# Editing a minibinder against a TnpB accessory protein

The starting design was a 90-residue minibinder with a mix of strands and helices and a long, glutamate-rich tail. Its target was the IS66 family insertion sequence element accessory protein TnpB from Planctomycetia, or possibly one domain of it. Modelling found no reliable way to seat this binder on the target.

Target sequence: MMQSSLLAVASSEIYLYTSAVDMRRSFDGLMSIVQSEFKRDVRAGDLFVFINKRGDRLKALWWDSDGLAIFMKRLECGTYQRPLATDIKGCHLTLDRVQLGLLLSGIELTSVQRRKRYQPPNIPQ

Starting binder: QKNLTIEVFSPGSAFGKGPPLATYDASKMTREEIKELFAELMKSGVIVKLTDGKNSLILENAPEDEAKEFVDDFLDEFEEEEEEEEEEEQ

Predicted structure:
């Protein structure tokens, strides 16, 4: 009943910004982050996801076929996980659609990744 | 003059992929009428899109106060672009 329709947005890549964002930022504020921090053009068709410090608000920015679109949602319960920048390269984490779904459901990405991953063929000690 | 349109979609829909539940010509509405419509629609749990053909604001499950604030921000940018276009054309 309360599934986010953001999963239905078609996109090439999904980027999650690792720093908390002040949720009063408008179109221009979020665009500035895309240009200065991601060094990318939103018109390329990627989805950019931002989360506030409390973790209960999410904004997404993407190029809709007609122009620029921004999506905003507040969680009724739980929080969105925002990874620390020190744990990843650069200012963002790239997500696939499964990881985006877990994030939107309030499930920790690292917890699921460690417990449910099948060991790859390349098995080091 | 640019058109300003409000479209309403079912929750969980890929907004814009199917027909909207309702469409409003916001070009004939005042700023306050647009804000109050958004606030009322947010109570119904639908997805609401405000677009000028170039940019879109899409809200799902936004509190009424925040919805009105984002509508104000969108309309402020829309009005600024109109003023710049008139100045450049003349």
């Amino acid at each position: 009943m309360m599934q986010s329709s953001l999963l239905a947005v078609a996109s090439s890549e999904i980027y999650l910004y690792t720093s908390a964002v002040d949720m009063r930022r408008s179109f221009d504020g979020l665009m500035s982050i895309v240009q200065s921090e991601f060094k990318r053009d939103v018109r390329a068709g990627d989805l950019f996801v931002f989360i506030n410090k409390r973790g209960d608000r999410l904004k997404a920015l993407w190029w809709d076929s007609d122009g620029l679109a921004i999506f905003m949602k507040r969680l009724e319960c739980g929080t969105y996980q925002r990874p620390l920048a020190t744990d990843i390269k650069g200012c963002h984490l790239t997500l696939d659609r499964v990881q985006l779904g877990l994030l939107l459901s309030g499930i920790e990405l690292t917890s699921v990744q460690r417990r449910k991953r099948y060991q790859p063929p390349n098995i080091p000690q | 003059q640019k058109n300003l349109t409000i479209e309403v979609f079912s929750p969980g829909s890929a907004f814009g992929k199917g027909p909207p539940l309702a469409t409003y010509d916001a070009s004939k509405m005042t700023r306050e009428e647009i804000k109050e419509l958004f606030a009322e629609l947010m109570k119904s749990g639908v997805i609401v899109k405000l677009t000028d053909g170039k940019n879109s604001l899409i809200l799902e499950n936004a509190p009424e106060d925040e919805a009105k604030e984002f509508v104000d921000d969108f309309l402020d940018e829309f009005e600024e672009e109109e003023e710049e276009e008139e100045e450049e054309e003349q």

Every structure here, and every gain, loss or tie, was estimated by computation rather than measured. In each trial, a script edited the best design so far, called the incumbent, and the variant was compared with it.

## Trial 1: S44Q

The interaction made by the S44Q variant was predicted to keep about the strength of the incumbent's. The edit lengthened a polar side chain in the binder's first helix. Neither version settled into a dependable pose, so there were no contacts to compare, and the starting design stayed.

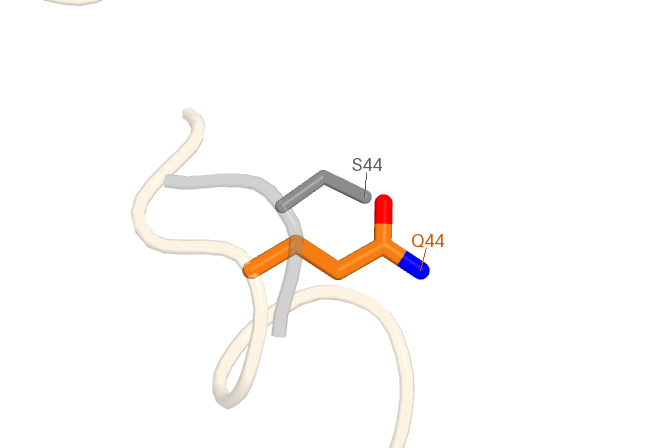
S44Q, with the old side chain in gray and the new in orange; target residues, blue in these close-ups, are too distant to be drawn here. Dashes in these pictures mark polar contacts in a single prediction; only those that persist from model to model count as bonds in the text.

## Trial 2: A14F

Consider A14F. Relative to the incumbent, the predicted affinity was raised. With alanine at this loop position, the binder's placement had been uncertain. With phenylalanine it took up a defined pose, the new ring resting against the target's F71. A large aromatic side chain can bury much more greasy surface than a methyl group, which plausibly gave the loop an anchor. This variant became the incumbent.

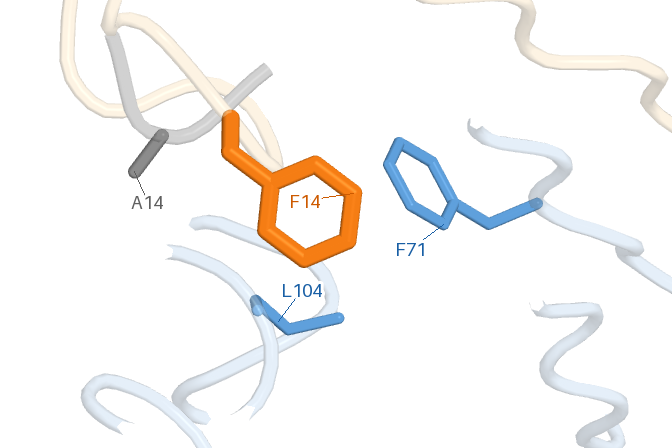
A14F beside the target's F71 and L104, with the old binder laid onto the new pose.

## Trial 3: N61A, E77R and E81S

The variant with N61A, E77R and E81S probably bound worse, according to the model, and was dropped. The binder's loop residue N61 had hydrogen-bonded to the target's E76 and the backbone of R74, bonds an alanine side chain cannot make. In the second helix, E77 had lain against the target's F27 and hydrogen-bonded to S26 and the backbone of D28, despite sharing D28's negative charge. The binder's E81 had no lasting contact. The variant's pose was uncertain, and no single edit could be blamed.

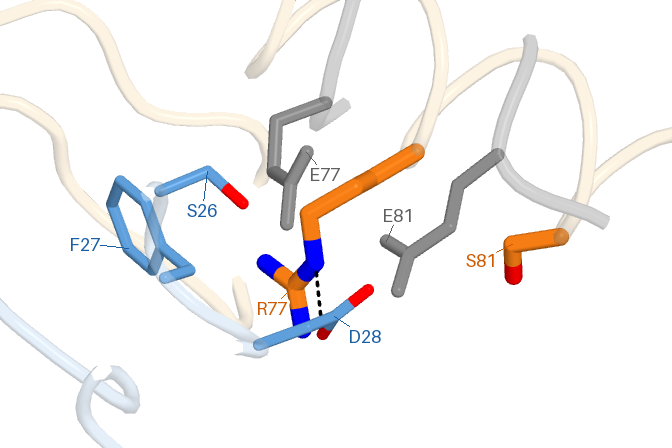
E77R and E81S, shown with the target's S26, F27 and D28.

## Trial 4: D73T

Computationally, the binder carrying D73T bound comparably to the incumbent. The aspartate, in the second helix, had only grazed the target's S26. Threonine sat more snugly against it, and the binder's N61 gained a backbone hydrogen bond to the target's R74. These additions brought no clear benefit, so D73 stayed.

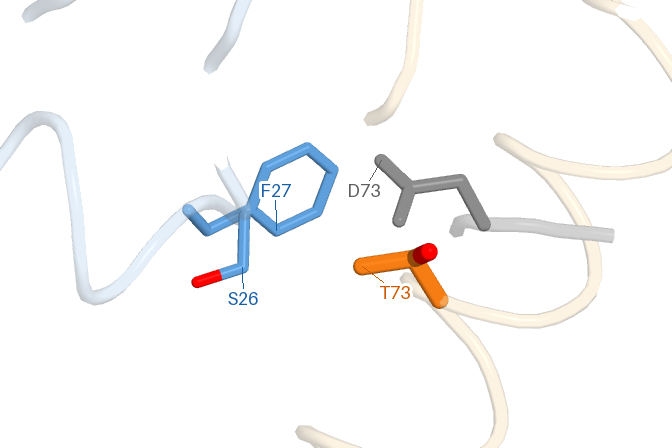
D73T near the target's S26 and F27.

## Trial 5: F78D

With F78D, the modelled interaction lost strength against the incumbent. The binder's F78, also in the second helix, had leaned on the target's F27, and the variant could not be placed reliably. Aspartate removed an aromatic contact and added negative charge to an already acidic helix, near the target's D28. Either effect could have hurt, and the edit was discarded.

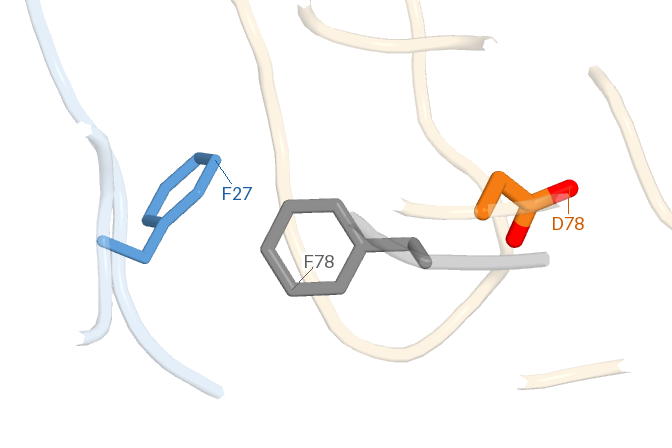
F78D and the target's F27.

## Trial 6: K54E, I58T and F74M

Taken together, K54E, I58T and F74M lowered the predicted affinity sharply. The binder's K54, in a loop, had brushed the target's D66, G67 and L68. I58, in the fourth strand, had nestled against the target's W62 and F71 while its backbone paired with I70 and M72. In the second helix, F74 had met the target's F27.

No trustworthy pose remained. Each edit offered a possible cause: an acid beside an acid, a polar group in a greasy patch, or a lost aromatic ring. The trial could not separate them, and none was kept.

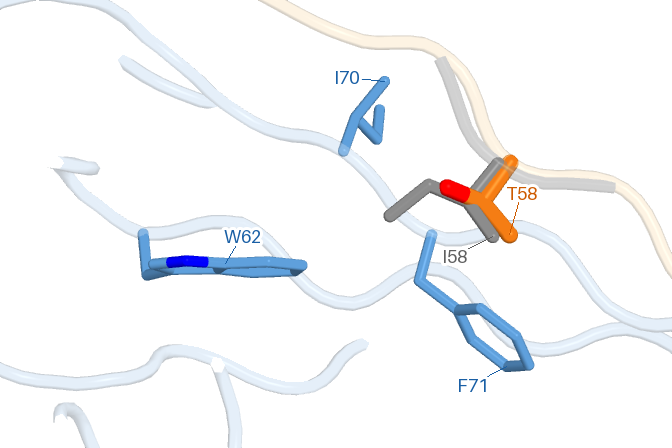
I58T with the target's W62, I70 and F71, the variant laid onto the earlier design's pose.

## Trial 7: F14L, G16R and E77Q

The model suggested that the F14L, G16R and E77Q variant probably bound worse. Leucine replaced the binder ring that had touched the target's F71. Arginine replaced a flexible loop glycine that had skimmed the target's S4. Glutamine removed the charge of E77, the binder residue beside the target's S26, F27 and D28. The pose became doubtful and the variant was set aside. Losing the ring would fit the result of A14F, but the other edits may also have contributed.

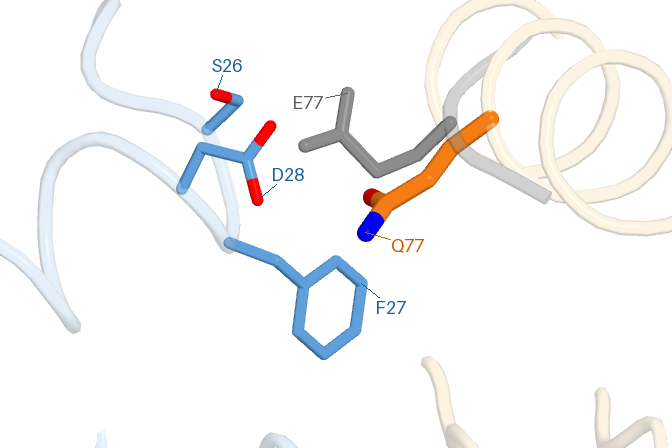
E77Q with the target's S26, F27 and D28, the variant laid onto the earlier design's pose.

## Trial 8: D73A

In the calculations, the binder carrying D73A compared unfavorably with the incumbent and was not retained. It had no well-defined pose, although the aspartate had made only glancing contact with the target's S26. Since threonine had been tolerated, the charge seemed dispensable. The position may need some polarity or more bulk than alanine offers, though so light a contact hardly explains the loss.

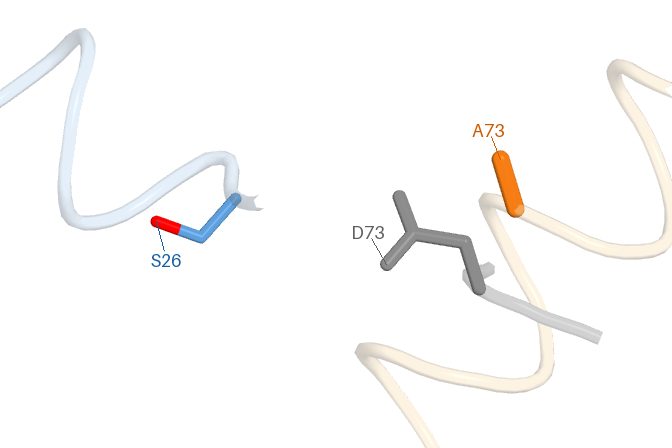
D73A next to the target's S26.

## Trial 9: E60K

The interaction made by the E60K variant was predicted to lose a great deal of strength. The binder's E60, in the fourth strand, had formed a salt bridge with the target's K73, rested against F71 and K73, and paired its backbone with M72. With lysine, the model no longer placed the binder with any certainty. The likely reason was that attraction became repulsion right where the two strands joined. E60 stayed.

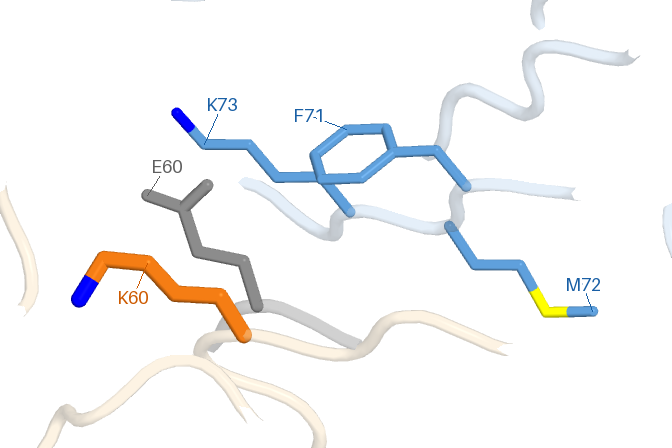
E60K with the target's F71, M72 and K73, the variant laid onto the earlier design's pose.

## Trial 10: P63L

Consider P63L, which raised the predicted affinity by a large margin. Proline and leucine both lay against the target's R74 from this binder loop, so the visible changes were elsewhere. The binder's N61 gained packing and a backbone hydrogen bond with R74, while its F15 traded contact with the target's S5 for the hydrophobic L104.

Proline restricts the backbone, so replacing it may have let the loop settle more comfortably. The new hydrogen bond is unlikely to be the whole explanation, because it had also appeared with D73T. The P63L variant took over as incumbent.

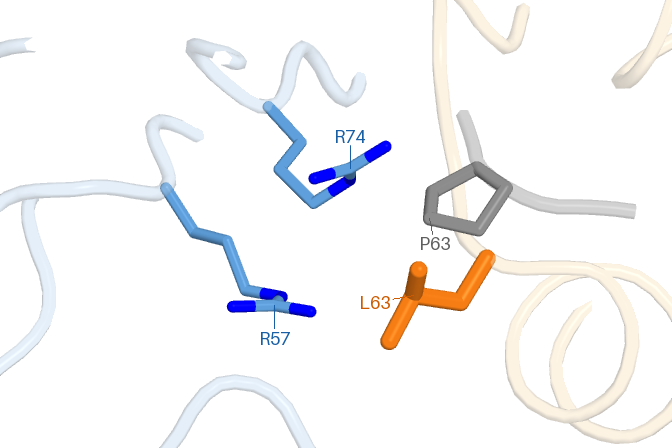
P63L with the target's R57 and R74.

## Trial 11: T5S, K54R and E77R

The variant with T5S, K54R and E77R probably bound better, by the model's estimate. Position 5, in the binder's first strand, made no persistent contact either way, and R54 lay against the target's D66 as lysine had. At position 77, a glutamate close to the like-charged target D28 gave way to an arginine that formed a salt bridge with it and reached F27. The binder's D73 gained a hydrogen bond to the target's S26, while its F78 lost touch with F27.

The charge reversal is the most tempting explanation, but it was never tested alone, and it had been part of the losing variant in trial 3. All three edits were carried forward.

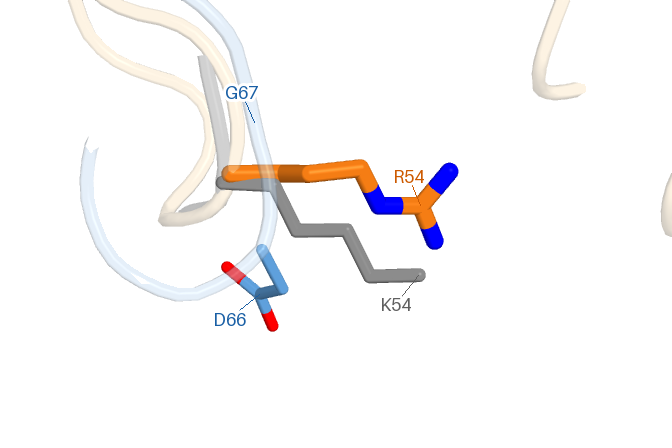
K54R beside the target's D66 and G67.

## Trial 12: A62V

Computationally, the binder carrying A62V bound less favorably than the incumbent. This loop alanine had only just reached the target's M72 and R74. Valine pressed against M72, as the binder's L57 and L59 now did too. However, the binder's E66 lost its packing with the target's R57, and D73 lost its hydrogen bond to the target's S26. The extra bulk may have nudged the second helix out of place, and A62 was kept.

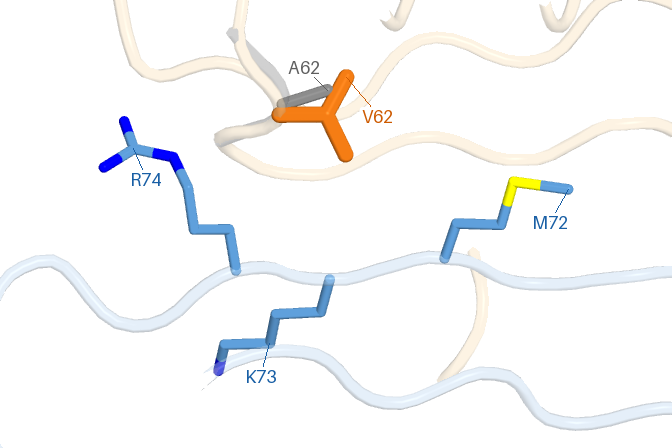
A62V with the target's M72, K73 and R74.

## Trial 13: F38Y

With F38Y, the interaction was expected to keep roughly the same strength. Neither ring, in the binder's first helix, consistently touched the target, so the added hydroxyl had no partner there. The binder's L59 picked up contact with the target's M72 without clear benefit, and the incumbent stood.

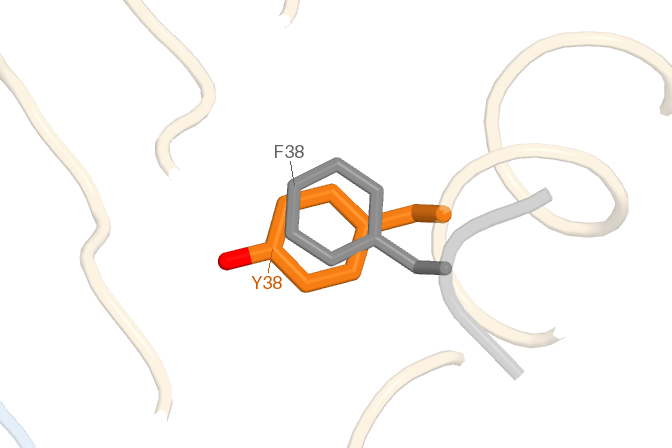
F38Y, with no target residue near enough to draw.

## Trial 14: N3P

N3P neither raised nor lowered the predicted affinity appreciably. Both residues stayed clear of the target, in a loop at the start of the binder. Stiffening the backbone there apparently mattered little, and the edit was not adopted.

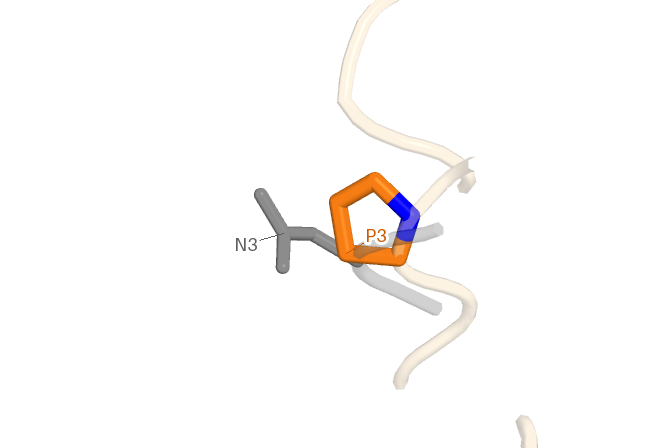
N3P, with no target residue close enough to show.

## Trial 15: F78Y

The F78Y variant probably bound about equally well in the model. The binder's F78 had by then lost its contact with the target's F27, and tyrosine made no regular contact either. Unlike the earlier aspartate, it kept the ring and added no charge, which may explain the tolerance, though the incumbent had also changed in between. F78 stayed.

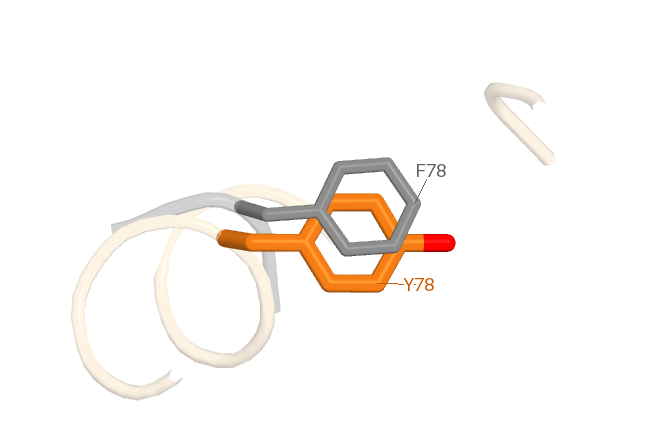
F78Y, with no target residue within drawing range.

## Trial 16: K28N

In computation, the binder carrying K28N bound comparably to the incumbent. Neither lysine nor asparagine engaged the target from this loop, so removing the charge broke no interface contact. The incumbent was unchanged.

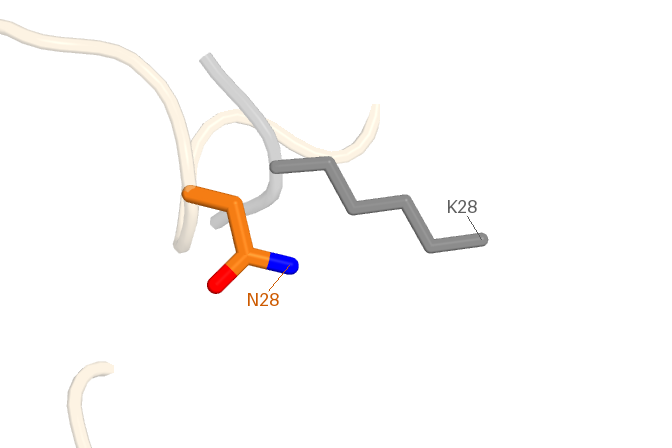
K28N, with no target residue nearby to draw.

## The final design

The best design came from trial 11 and carried T5S, A14F, K54R, P63L and E77R. It was predicted to bind far better than the starting design, through a confidently modelled interface.

Final binder: QKNLSIEVFSPGSFFGKGPPLATYDASKMTREEIKELFAELMKSGVIVKLTDGRNSLILENALEDEAKEFVDDFLDRFEEEEEEEEEEEQ

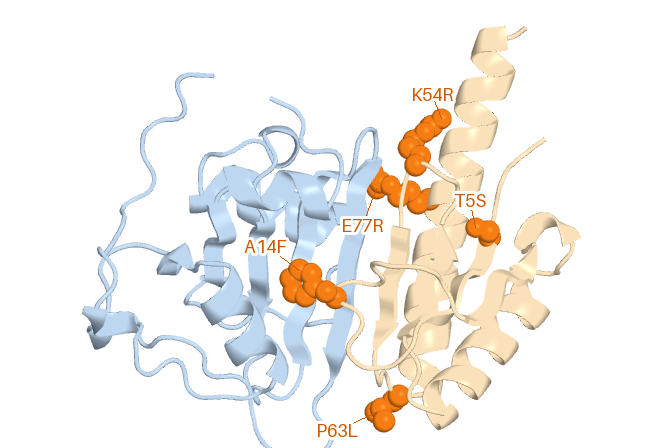
The final complex, with the target in pale blue, the binder in pale orange and the side chains that differ from the start as orange spheres.

## What this target wants from a binder

The predictions favor a binder strand that pairs with the target's strand from L68 to R74, here through the backbones of S56, I58 and E60. They favor an acid at binder position 60, facing the target's K73. The hydrophobic I58, against the target's W62 and F71, and the polar N61, bonding to R74 and E76, also suit their surroundings, though neither was edited alone. In the following loop, the model preferred a small residue at 62 and leucine over proline at 63.

The predictions also favor aromatic cover for the target's hydrophobic face. The binder's F14 ended up against L100, while its F15 touched L47, A60, W62, F71, L100 and L104.

Along the second helix, the favored design matched each neighbor's chemistry. The binder's E66 and R77 formed salt bridges with the target's R57 and D28, and its D73 hydrogen-bonded to S26. Its F70 rested on the target's K59 and M72, and its F74 on F27. Outside the helix, the binder's R54 lay against the target's acidic D66.

The computed results argue against lysine at binder position 60, valine at 62, alanine at 73 and aspartate at 78. Single edits away from the interface, at 3, 28 and 38, brought no predicted gain.